A methionine in a loop, with threonines and acidic side chains for neighbors, marked this site on the molybdopterin synthase sulfur carrier subunit from Gammaproteobacteria. The binder was an antibody Fv, and each candidate was a single mutation compared with the running best. All structures and binding effects described here were computed, and none was measured.

Target sequence: MITVLFFAKYREQLGLGRLPYDLVSTITVSDLKMELAKKGDQWSAVLNADNTICAVNQVIASDEDMISDGDEVAFYPPVTGG

Starting design: VH: QVQLVQSGAEVKKPGSSVKVSCKASGYIFSRSDVSWVRQAPGQGLEWMGRISVKSGTTNYAQKFQGRVTITADKSTSTAYMELSSLRSEDTAVYYCARLVFKPSTPTAFPYWGQGTTVTVSS VL: QSVLTQPPSASGTPGQRVTISCSGSSSNIGRYIVNWYQQLPGTAPKLLIYDNKPASRGVPDRFSGSKSGTSASLAISGLQSEDEADYYCAAFDSSLGGIVFGGGIKLTVL

This is the structural model for those sequences.
């Protein structure tokens, strides 16, 4: 089981800030984004955005970074006018 | 579900080259790395190198530097490993594997191809 | 010659606890997480243990990893006949710039 967090406009867009997720095996950030995007168009918009920031256990993470049972995975919109 | 499907067995003569393919499915190929690992008969696992599919950047183990070339084709979701100047000691099973990271550091292979047997004999 | 050192073989009887060792250095195990791979005859390796814990729900909880200093261990409690396999430790090595493996250990279940 991992905890997925959504901040700022992502929390507002999805209508939740915290999602428990049942992790069957260790997967990457990219794999998690792909699975969560299947939940609907609003989810796909958040998770497939090119500039979504991800942190795993409060450390900035990239798409190839591993997620393990017990991890906290946070998604943020990009910081300022880019 | 993640799958890595490799090309079939090869029999090669010393001095020739071999190119093994690895077709990926079930994940976003361009957002992950592919590594190649080999295993000679009765021997252990030996990491050969990797490619970042996203950037095209490669990193090779020193033992194989100059003889190995790892490439990826995003359009077909296929990685390749070519080993040149083959010798009898290159006889092995060659695996592609999906390389994952703990932030900033390569760390593990959660998914492997089925292996490709390469036999180098005269 | 492997960068990480494992004994070449081990054995146990069903129900026993078996510990499989792996020795490295400050450039690998001393600095980075340790993973373990199980290889059944004629098959590709399988990621068994990631950072000392079962890598998937399909890996029984009787498998566990630990590390201390530059050494790591795989423990198998309640040994079963299907545990007969080759086991490899692995870690990133900063001096070589890549993943290094132990030489593998053949576990026989008597």
């Amino acid at each position: 089981m991992i905890t997925v967090l959504f901040f700022a406009k992502y929390r507002e867009q999805l209508g939740l800030g915290r999602l428990p997720y049942d992790l069957v095996s260790t997967i990457t950030v990219s794999d998690l984004k792909m699975e969560l995007a299947k939940k609907g168009d609003q989810w796909s918009a958040v998770l497939n955005a090119d500039n979504t920031i991800c942190a795993v256990n409060q450390v900035i993470a990239s798409d190839e970074d591993m997620i393990s049972d017990g991890d906290e995975v946070a998604f943020y919109p990009p910081v300022t006018g880019g | 579900q993640v799958q890595l499907v490799q090309s079939g067995a090869e029999v090669k003569k010393p001095g020739s080259s071999v190119k093994v393919s690895c077709k990926a499915s079930g994940y976003i190929f361009s957002r992950s790395d592919v590594s190649w690992v080999r295993q000679a008969p009765g021997q252990g696992l030996e990491w050969m190198g990797r490619i970042s599919v996203k950037s095209g950047t490669t990193n090779y183990a020193q033992k194989f530097q100059g003889r190995v070339t790892i490439t990826a084709d995003k359009s077909t979701s296929t990685a390749y490993m070519e080993l040149s100047s083959l010798r009898s000691e290159d006889t092995a099973v060659y695996y592609c594997a999906r390389l994952v990271f703990k932030p900033s550091t390569p760390t593990a292979f959660p998914y492997w191809g089925q292996g490709t047997t390469v036999t180098v004999s005269s | 010659q492997s960068v990480l050192t494992q004994p070449p073989s081990a054995s146990g009887t069903p129900g026993q606890r078996v510990t499989i060792s792996c020795s490295g250095s400050s450039s690998n195990i001393g600095r980075y997480i340790v993973n373990w791979y199980q290889q059944l005859p004629g098959t590709a390796p399988k990621l068994l243990i990631y950072d000392n814990k079962p890598a998937s729900r399909g890996v029984p909880d009787r498998f566990s990893g630990s590390k201390s200093g530059t050494s790591a261990s795989l423990a198998i409690s309640g040994l079963q006949s299907e545990d007969e396999a080759d086991y490899y430790c692995a870690a990133f090595d900063s001096s070589l710039g890549g993943i290094v493996f132990g030489g593998g250990i053949k576990l026989t279940v008597l």

Residues are numbered sequentially along each chain, without an antibody numbering scheme. In the starting model, the heavy-chain CDR-H3 loop lay against that methionine, target Met66, and the preceding Glu64 and Asp65. Heavy-chain CDR-H1 reached target Asp63 and the helical stretch holding Ser30, Asp31 and Met34, while light-chain CDR-L2 followed the target loop from Asp22 to Thr26.

What light-chain p.Tyr50Asn did was reduce predicted binding. This framework tyrosine had rested against target Thr26, Met66 and Ser68, and with asparagine the complex could not be placed reliably. A short, polar amide probably could not replace the broad surface that an aromatic ring offers to a methionine.

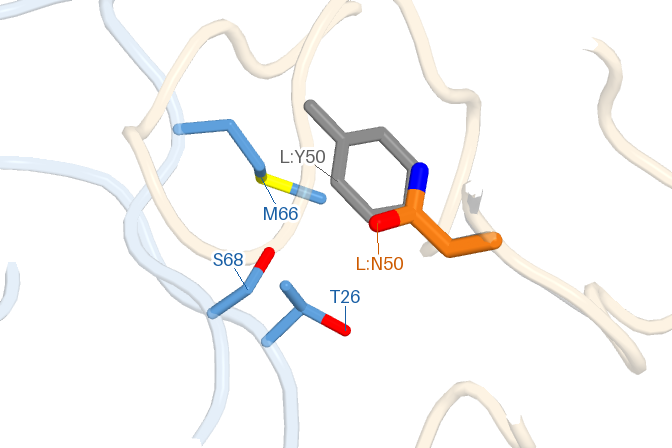
Light-chain p.Tyr50Asn is overlaid on the earlier pose, with the old side chain in gray, the new one in orange and target Thr26, Met66 and Ser68 in blue. Throughout, dashed lines are the polar contacts of just the one model drawn; the discussion ignores those that don't recur across predictions.

Introducing heavy-chain p.Phe101Val brought a decline in modelled binding. The CDR-H3 phenylalanine had made backbone-to-backbone hydrogen bonds with target Glu64 and Met66 while lying against Glu64 and Asp65. The valine candidate gave no dependable binding geometry. Valine retains the same backbone groups, so the loss of the ring, or branching close to the main chain, was the likelier cause.

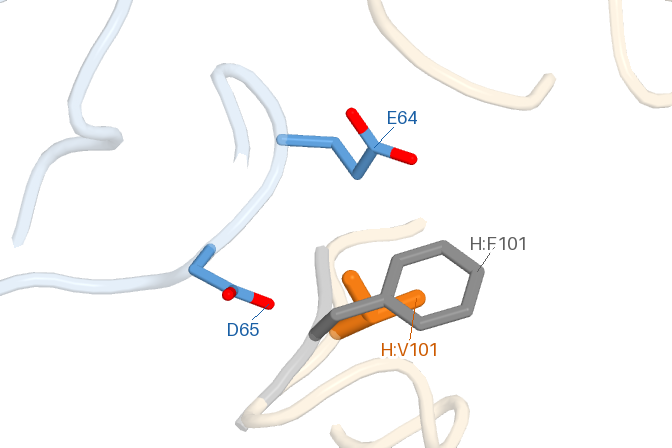
Heavy-chain p.Phe101Val is shown beside target Glu64 and Asp65.

The heavy-chain p.Ser104Tyr candidate showed a loss of predicted affinity. This CDR-H3 serine had only grazed target Asp65, yet tyrosine left the antibody's placement uncertain. With so little contact to lose, the old interactions did not explain the result, although a bulky ring may have been hard for the loop to accommodate.

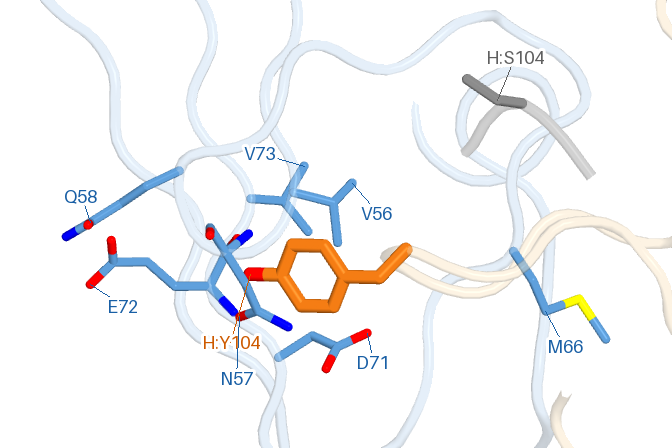
Heavy-chain p.Ser104Tyr is overlaid on the earlier pose, with target residues including Val56, Asn57, Gln58 and Met66.

For heavy-chain p.Pro110Trp, the computed call was weaker binding than the running best. Proline at this CDR-H3 position had sat against target Met66, and no trustworthy arrangement emerged with tryptophan. An indole can pair well with methionine, but it needs room, and this position may have had too little.

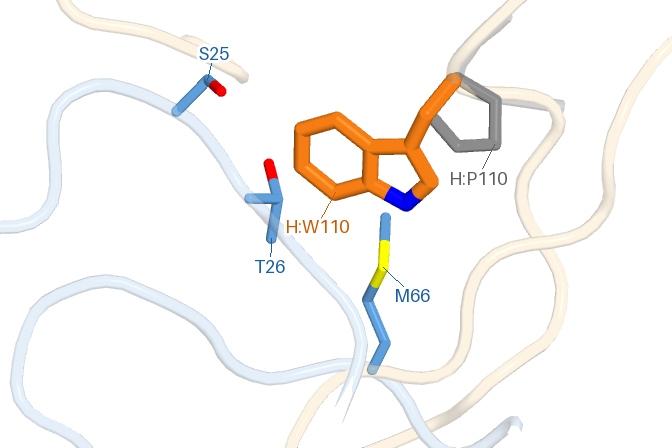
Heavy-chain p.Pro110Trp is superimposed on the earlier pose near target Ser25, Thr26 and Met66.

When heavy-chain p.Val100Pro was introduced, the predicted verdict for binding was impairment. The CDR-H3 valine had nestled against target Thr28 and Met66, whose methyl groups suit a small hydrophobic partner. The proline candidate had no well-defined fit. Proline restricts the main chain, so it may have distorted the loop just before the backbone hydrogen bonds of heavy-chain Phe101.

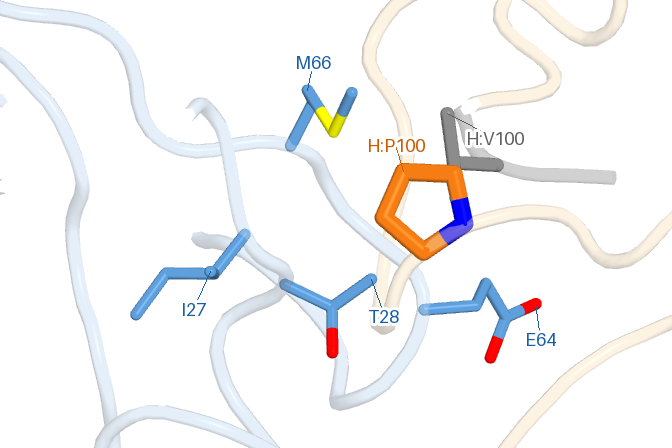
Heavy-chain p.Val100Pro is overlaid on the earlier pose with target Ile27, Thr28, Glu64 and Met66.

The effect of heavy-chain p.Val100Lys was to lower predicted binding. Valine's contacts with target Thr28 and Met66 gave way to a complex too uncertain to interpret. A positive charge might seem suited to so acidic a target, but the immediate partners here were uncharged. Together with proline, lysine suggested a need for compact, nonpolar packing on an undistorted backbone.

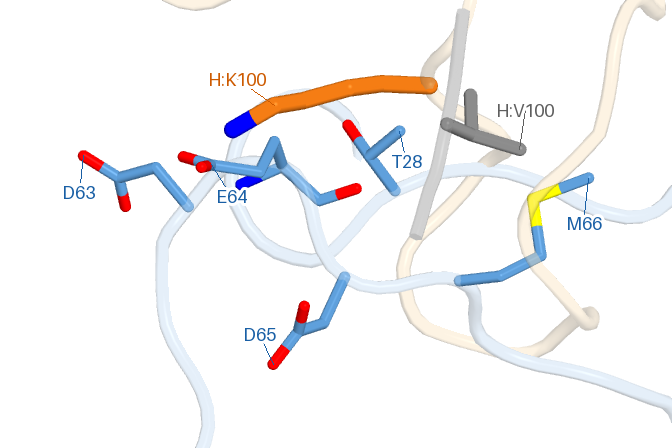
Heavy-chain p.Val100Lys is set on the earlier pose among target Thr28, Asp63, Glu64, Asp65 and Met66.

With heavy-chain p.Arg98Asn came a decline in expected binding. This arginine, at the base of CDR-H3, had formed a hydrogen bond to target Thr28 and a salt bridge with target Asp31. The candidate's position on the target was unresolved. Asparagine can form hydrogen bonds, but it presumably lacked the reach and charge needed here.

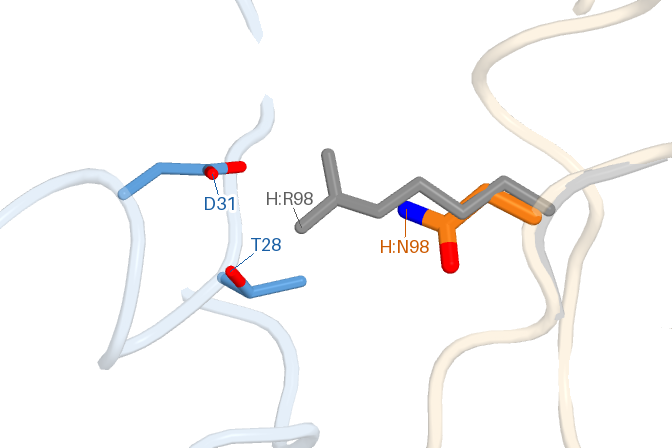
Heavy-chain p.Arg98Asn is shown with target Thr28 and Asp31.

The heavy-chain p.Phe101Gly candidate lost predicted affinity. No reliable model showed whether the backbone pairing with target Glu64 and Met66 survived. Glycine removed the side chain and added flexibility, either of which could have unsettled the loop. Since glycine is unbranched, the missing ring was the simplest explanation it shared with valine.

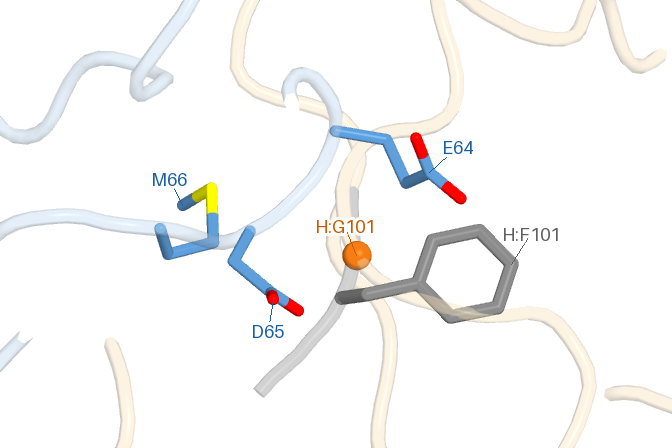
Heavy-chain p.Phe101Gly appears beside target Glu64, Asp65 and Met66.

For heavy-chain p.Phe101Asp, binding was computed to be weaker than in the running best. The mutation put a carboxylate where phenylalanine had lain against target Glu64 and Asp65, and it yielded no credible docking arrangement. Charge repulsion may have added to the cost of losing the ring, though the neutral replacements had also fared poorly.

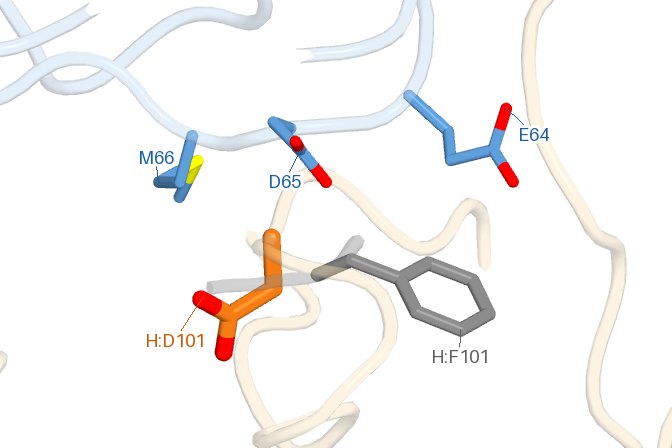
Heavy-chain p.Phe101Asp is overlaid on the earlier pose beside target Glu64, Asp65 and Met66.

Once light-chain p.Tyr50Ala was introduced, the verdict was impaired binding in the prediction. Only a methyl group remained where tyrosine had spanned target Thr26, Met66 and Ser68, and the binding mode became uncertain. Neither a polar nor a nonpolar small residue had served here, which pointed to the size and shape of the ring.

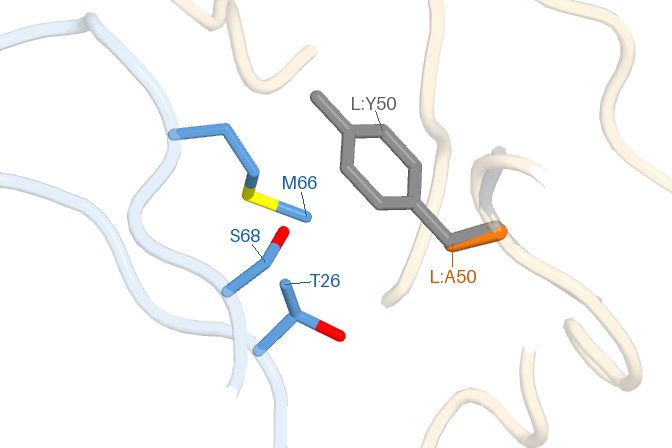
Light-chain p.Tyr50Ala is superimposed on the earlier pose with target Thr26, Met66 and Ser68.

What heavy-chain p.Tyr27Ala did was weaken modelled binding. This CDR-H1 tyrosine had made only glancing contact with Asp31 and Met34 on the target helix, yet the alanine candidate could not be positioned with confidence. Such light contact hardly explained the loss. The ring may instead have supported the shape of its own loop.

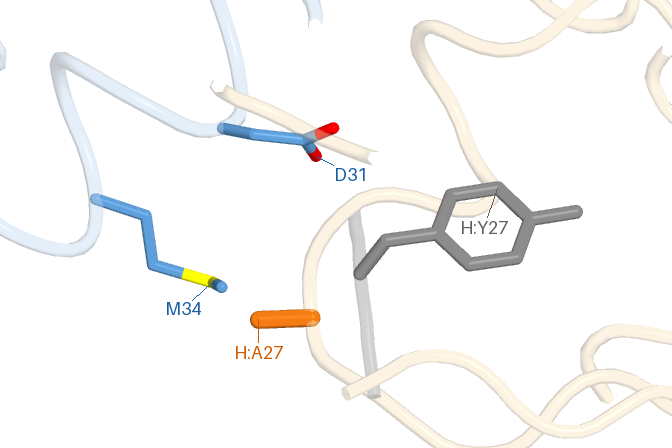
Heavy-chain p.Tyr27Ala is set on the earlier pose near target Asp31 and Met34.

Introducing heavy-chain p.Tyr27Gly gave a drop in predicted binding. The same faint contacts with target Asp31 and Met34 were at stake, and again no dependable complex emerged. Glycine and alanine differ in flexibility but both lack the ring, which was consistent with a structural role for tyrosine. The starting design was still the running best.

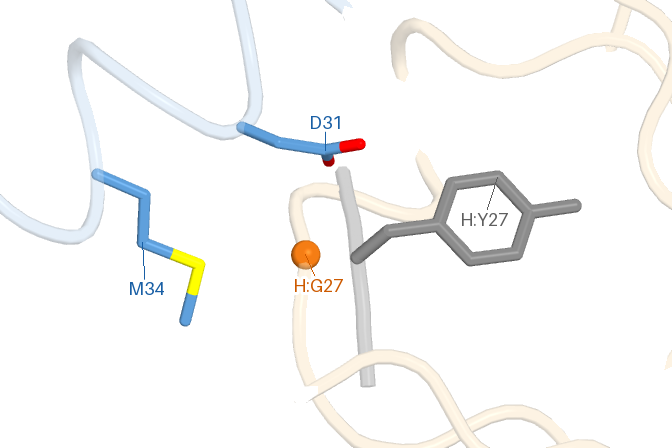
Heavy-chain p.Tyr27Gly is shown with target Asp31 and Met34.

The heavy-chain p.Pro103Asn candidate produced a large gain in predicted affinity. The CDR-H3 proline had leaned on target Val59 and Asp65, whereas asparagine hydrogen-bonded to that aspartate through its backbone. Proline has no amide hydrogen to donate, so replacing it plausibly supplied a donor and let the loop settle differently.

Elsewhere, heavy-chain Ile28 came against target Met34, heavy-chain Pro110 met target Thr26, and heavy-chain Tyr111 hydrogen-bonded to that threonine's backbone. In exchange, light-chain Tyr50 lost its packing against target Thr26, light-chain Ala55 lost its backbone pairing with the same residue, and light-chain Ser56 left target Ser25. The gain may therefore have reflected a broader reseating as well as the new bond. This mutation was carried forward in the new running best.

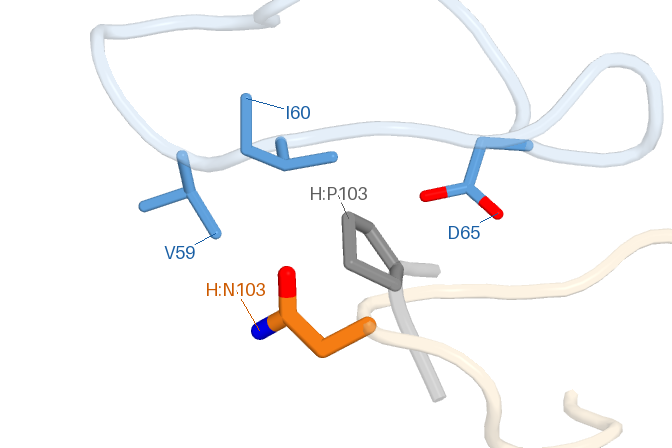
Heavy-chain p.Pro103Asn is shown beside target Val59, Ile60 and Asp65.

For light-chain p.Ala55Phe, the modelled call was weakened binding relative to the running best. The CDR-L2 alanine had offered a backbone hydrogen bond to target Thr26. Phenylalanine lay against target Ser25 and Thr26 and paired backbone to backbone with the latter. Light-chain Tyr50 and Ser56 regained their packing on target Thr26 and Ser25, respectively, and light-chain Arg57 gained a main-chain hydrogen bond with target Val24. However, heavy-chain Pro110 and Tyr111 lost their contacts with target Thr26. The richer light-chain interface apparently did not repay that loss or the cost of fitting a larger side chain.

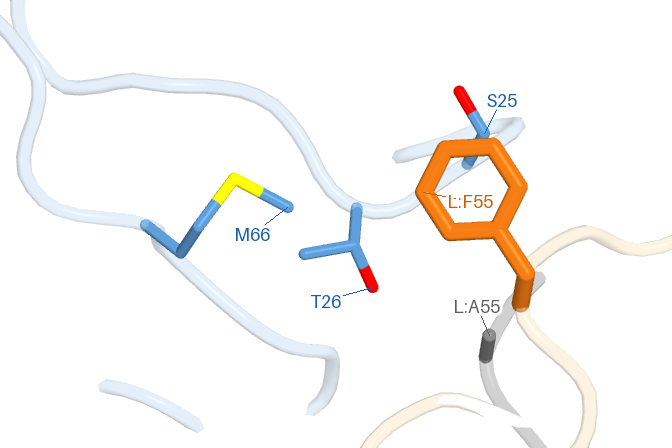
Light-chain p.Ala55Phe appears with target Ser25, Thr26 and Met66.

When heavy-chain p.Arg98Pro was introduced, the predicted verdict for binding was severe impairment. Proline could supply neither arginine's hydrogen bond to target Thr28 nor its salt bridge with target Asp31, and no reliable placement was found. As with asparagine, losing the long cationic side chain was a likely cause, perhaps compounded here by strain at the base of CDR-H3.

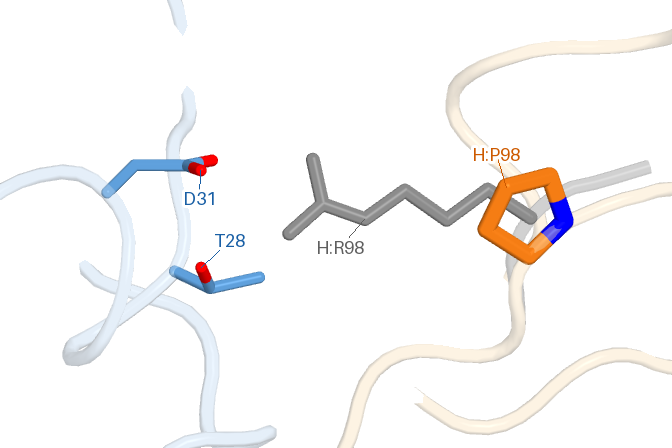
Heavy-chain p.Arg98Pro is shown near target Thr28 and Asp31.

The effect of heavy-chain p.Arg31Tyr was to reduce predicted binding sharply. This CDR-H1 arginine had rested against target Asp63 and formed a salt bridge with it. Tyrosine merely brushed target Ser30, Asp63 and Glu64, and light-chain Ala55 lost its backbone hydrogen bond to target Thr26. A neutral ring seemed a poor substitute for a positive charge facing this acidic patch.

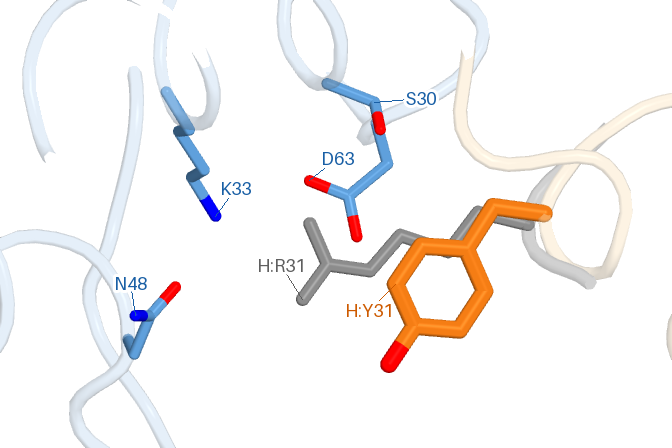
Heavy-chain p.Arg31Tyr is shown among target Ser30, Lys33, Asn48 and Asp63.

Introducing heavy-chain p.Pro110Asp brought an improvement in computed binding. In the running best, proline had lain against target Thr26, whereas aspartate sat close to the like charge of target Asp31. Heavy-chain Arg31 gained packing against target Ser30, while light-chain Tyr50 recovered its packing, and light-chain Ala55 its backbone pairing, with target Thr26. The hydrogen bonds from heavy-chain Arg98 to target Thr28 and from heavy-chain Tyr111 to target Thr26 disappeared.

The aspartate's own contact did not explain the gain, since neighboring carboxylates ordinarily repel. A small residue free of proline's constraint may have allowed a better overall fit, which the bulky tryptophan tried in the starting design had not. This mutation joined heavy-chain p.Pro103Asn in the running best.

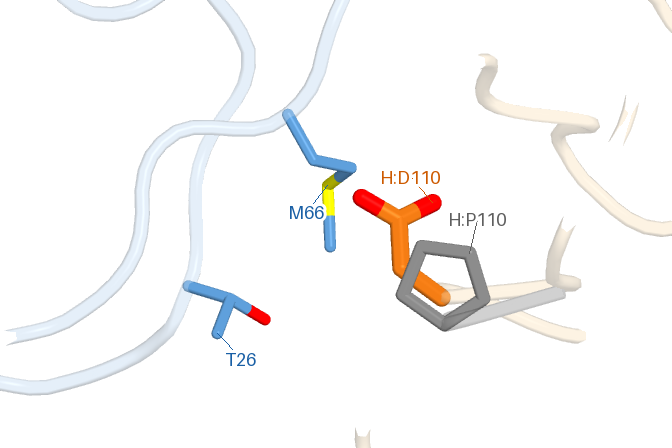
Heavy-chain p.Pro110Asp appears beside target Thr26 and Met66.

The heavy-chain p.Lys102Arg candidate came out at about parity in predicted affinity. Both lysine and arginine at this CDR-H3 position only skimmed target Asp65. Exchanging one long, positive side chain for another apparently changed little at so marginal a contact, and the running best kept its lysine.

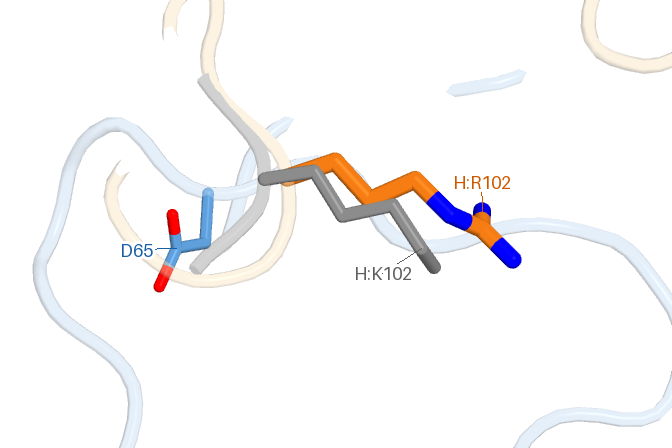
Heavy-chain p.Lys102Arg is shown with target Asp65.

The best design overall carried heavy-chain p.Pro103Asn/p.Pro110Asp. It was predicted to bind far better than the starting design, and its interface was modelled with confidence.

Final design: VH: QVQLVQSGAEVKKPGSSVKVSCKASGYIFSRSDVSWVRQAPGQGLEWMGRISVKSGTTNYAQKFQGRVTITADKSTSTAYMELSSLRSEDTAVYYCARLVFKNSTPTAFDYWGQGTTVTVSS VL: QSVLTQPPSASGTPGQRVTISCSGSSSNIGRYIVNWYQQLPGTAPKLLIYDNKPASRGVPDRFSGSKSGTSASLAISGLQSEDEADYYCAAFDSSLGGIVFGGGIKLTVL

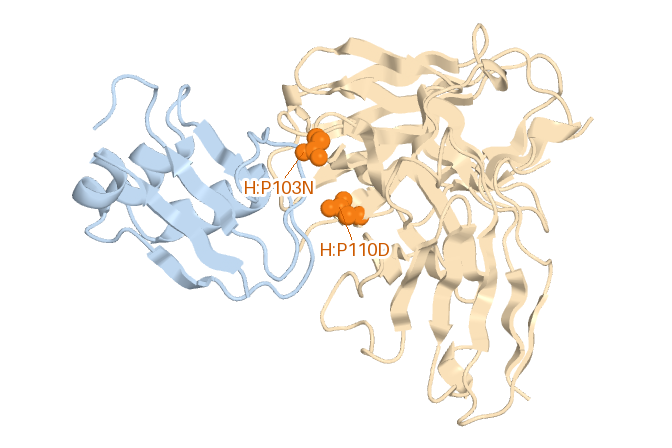
The whole final complex is shown with the target in pale blue, the binder in pale orange and the side chains that differ from the start as orange spheres.

For this target, the predictions favored nonpolar packing around Met66, with positive charges facing the surrounding aspartates. The packing called for a compact hydrophobic residue, heavy-chain Val100, against target Thr28 and Met66, and an aromatic one, light-chain Tyr50, against target Thr26 and Met66. Heavy-chain Phe101 added a ring against target Glu64 and backbone pairing along that loop. The salt bridges joined heavy-chain Arg31 to target Asp63 and heavy-chain Arg98 to target Asp31. Light-chain Arg57 also bridged to target Asp22, and heavy-chain Ile28 met target Met34, although neither position was varied.

The predictions also preferred asparagine at heavy-chain position 103 and aspartate at 110 over proline. These may have acted through loop shape, since the asparagine's hydrogen bond was not among the final contacts and the aspartate remained near a like charge. The changes to avoid were removing the rings of heavy-chain Tyr27, heavy-chain Phe101 or light-chain Tyr50, replacing heavy-chain Arg31 or Arg98 with neutral residues, and putting proline or lysine at heavy-chain position 100. Large aromatics were likewise disfavored at heavy-chain positions 104 and 110 and light-chain position 55, where small side chains gave better predicted binding.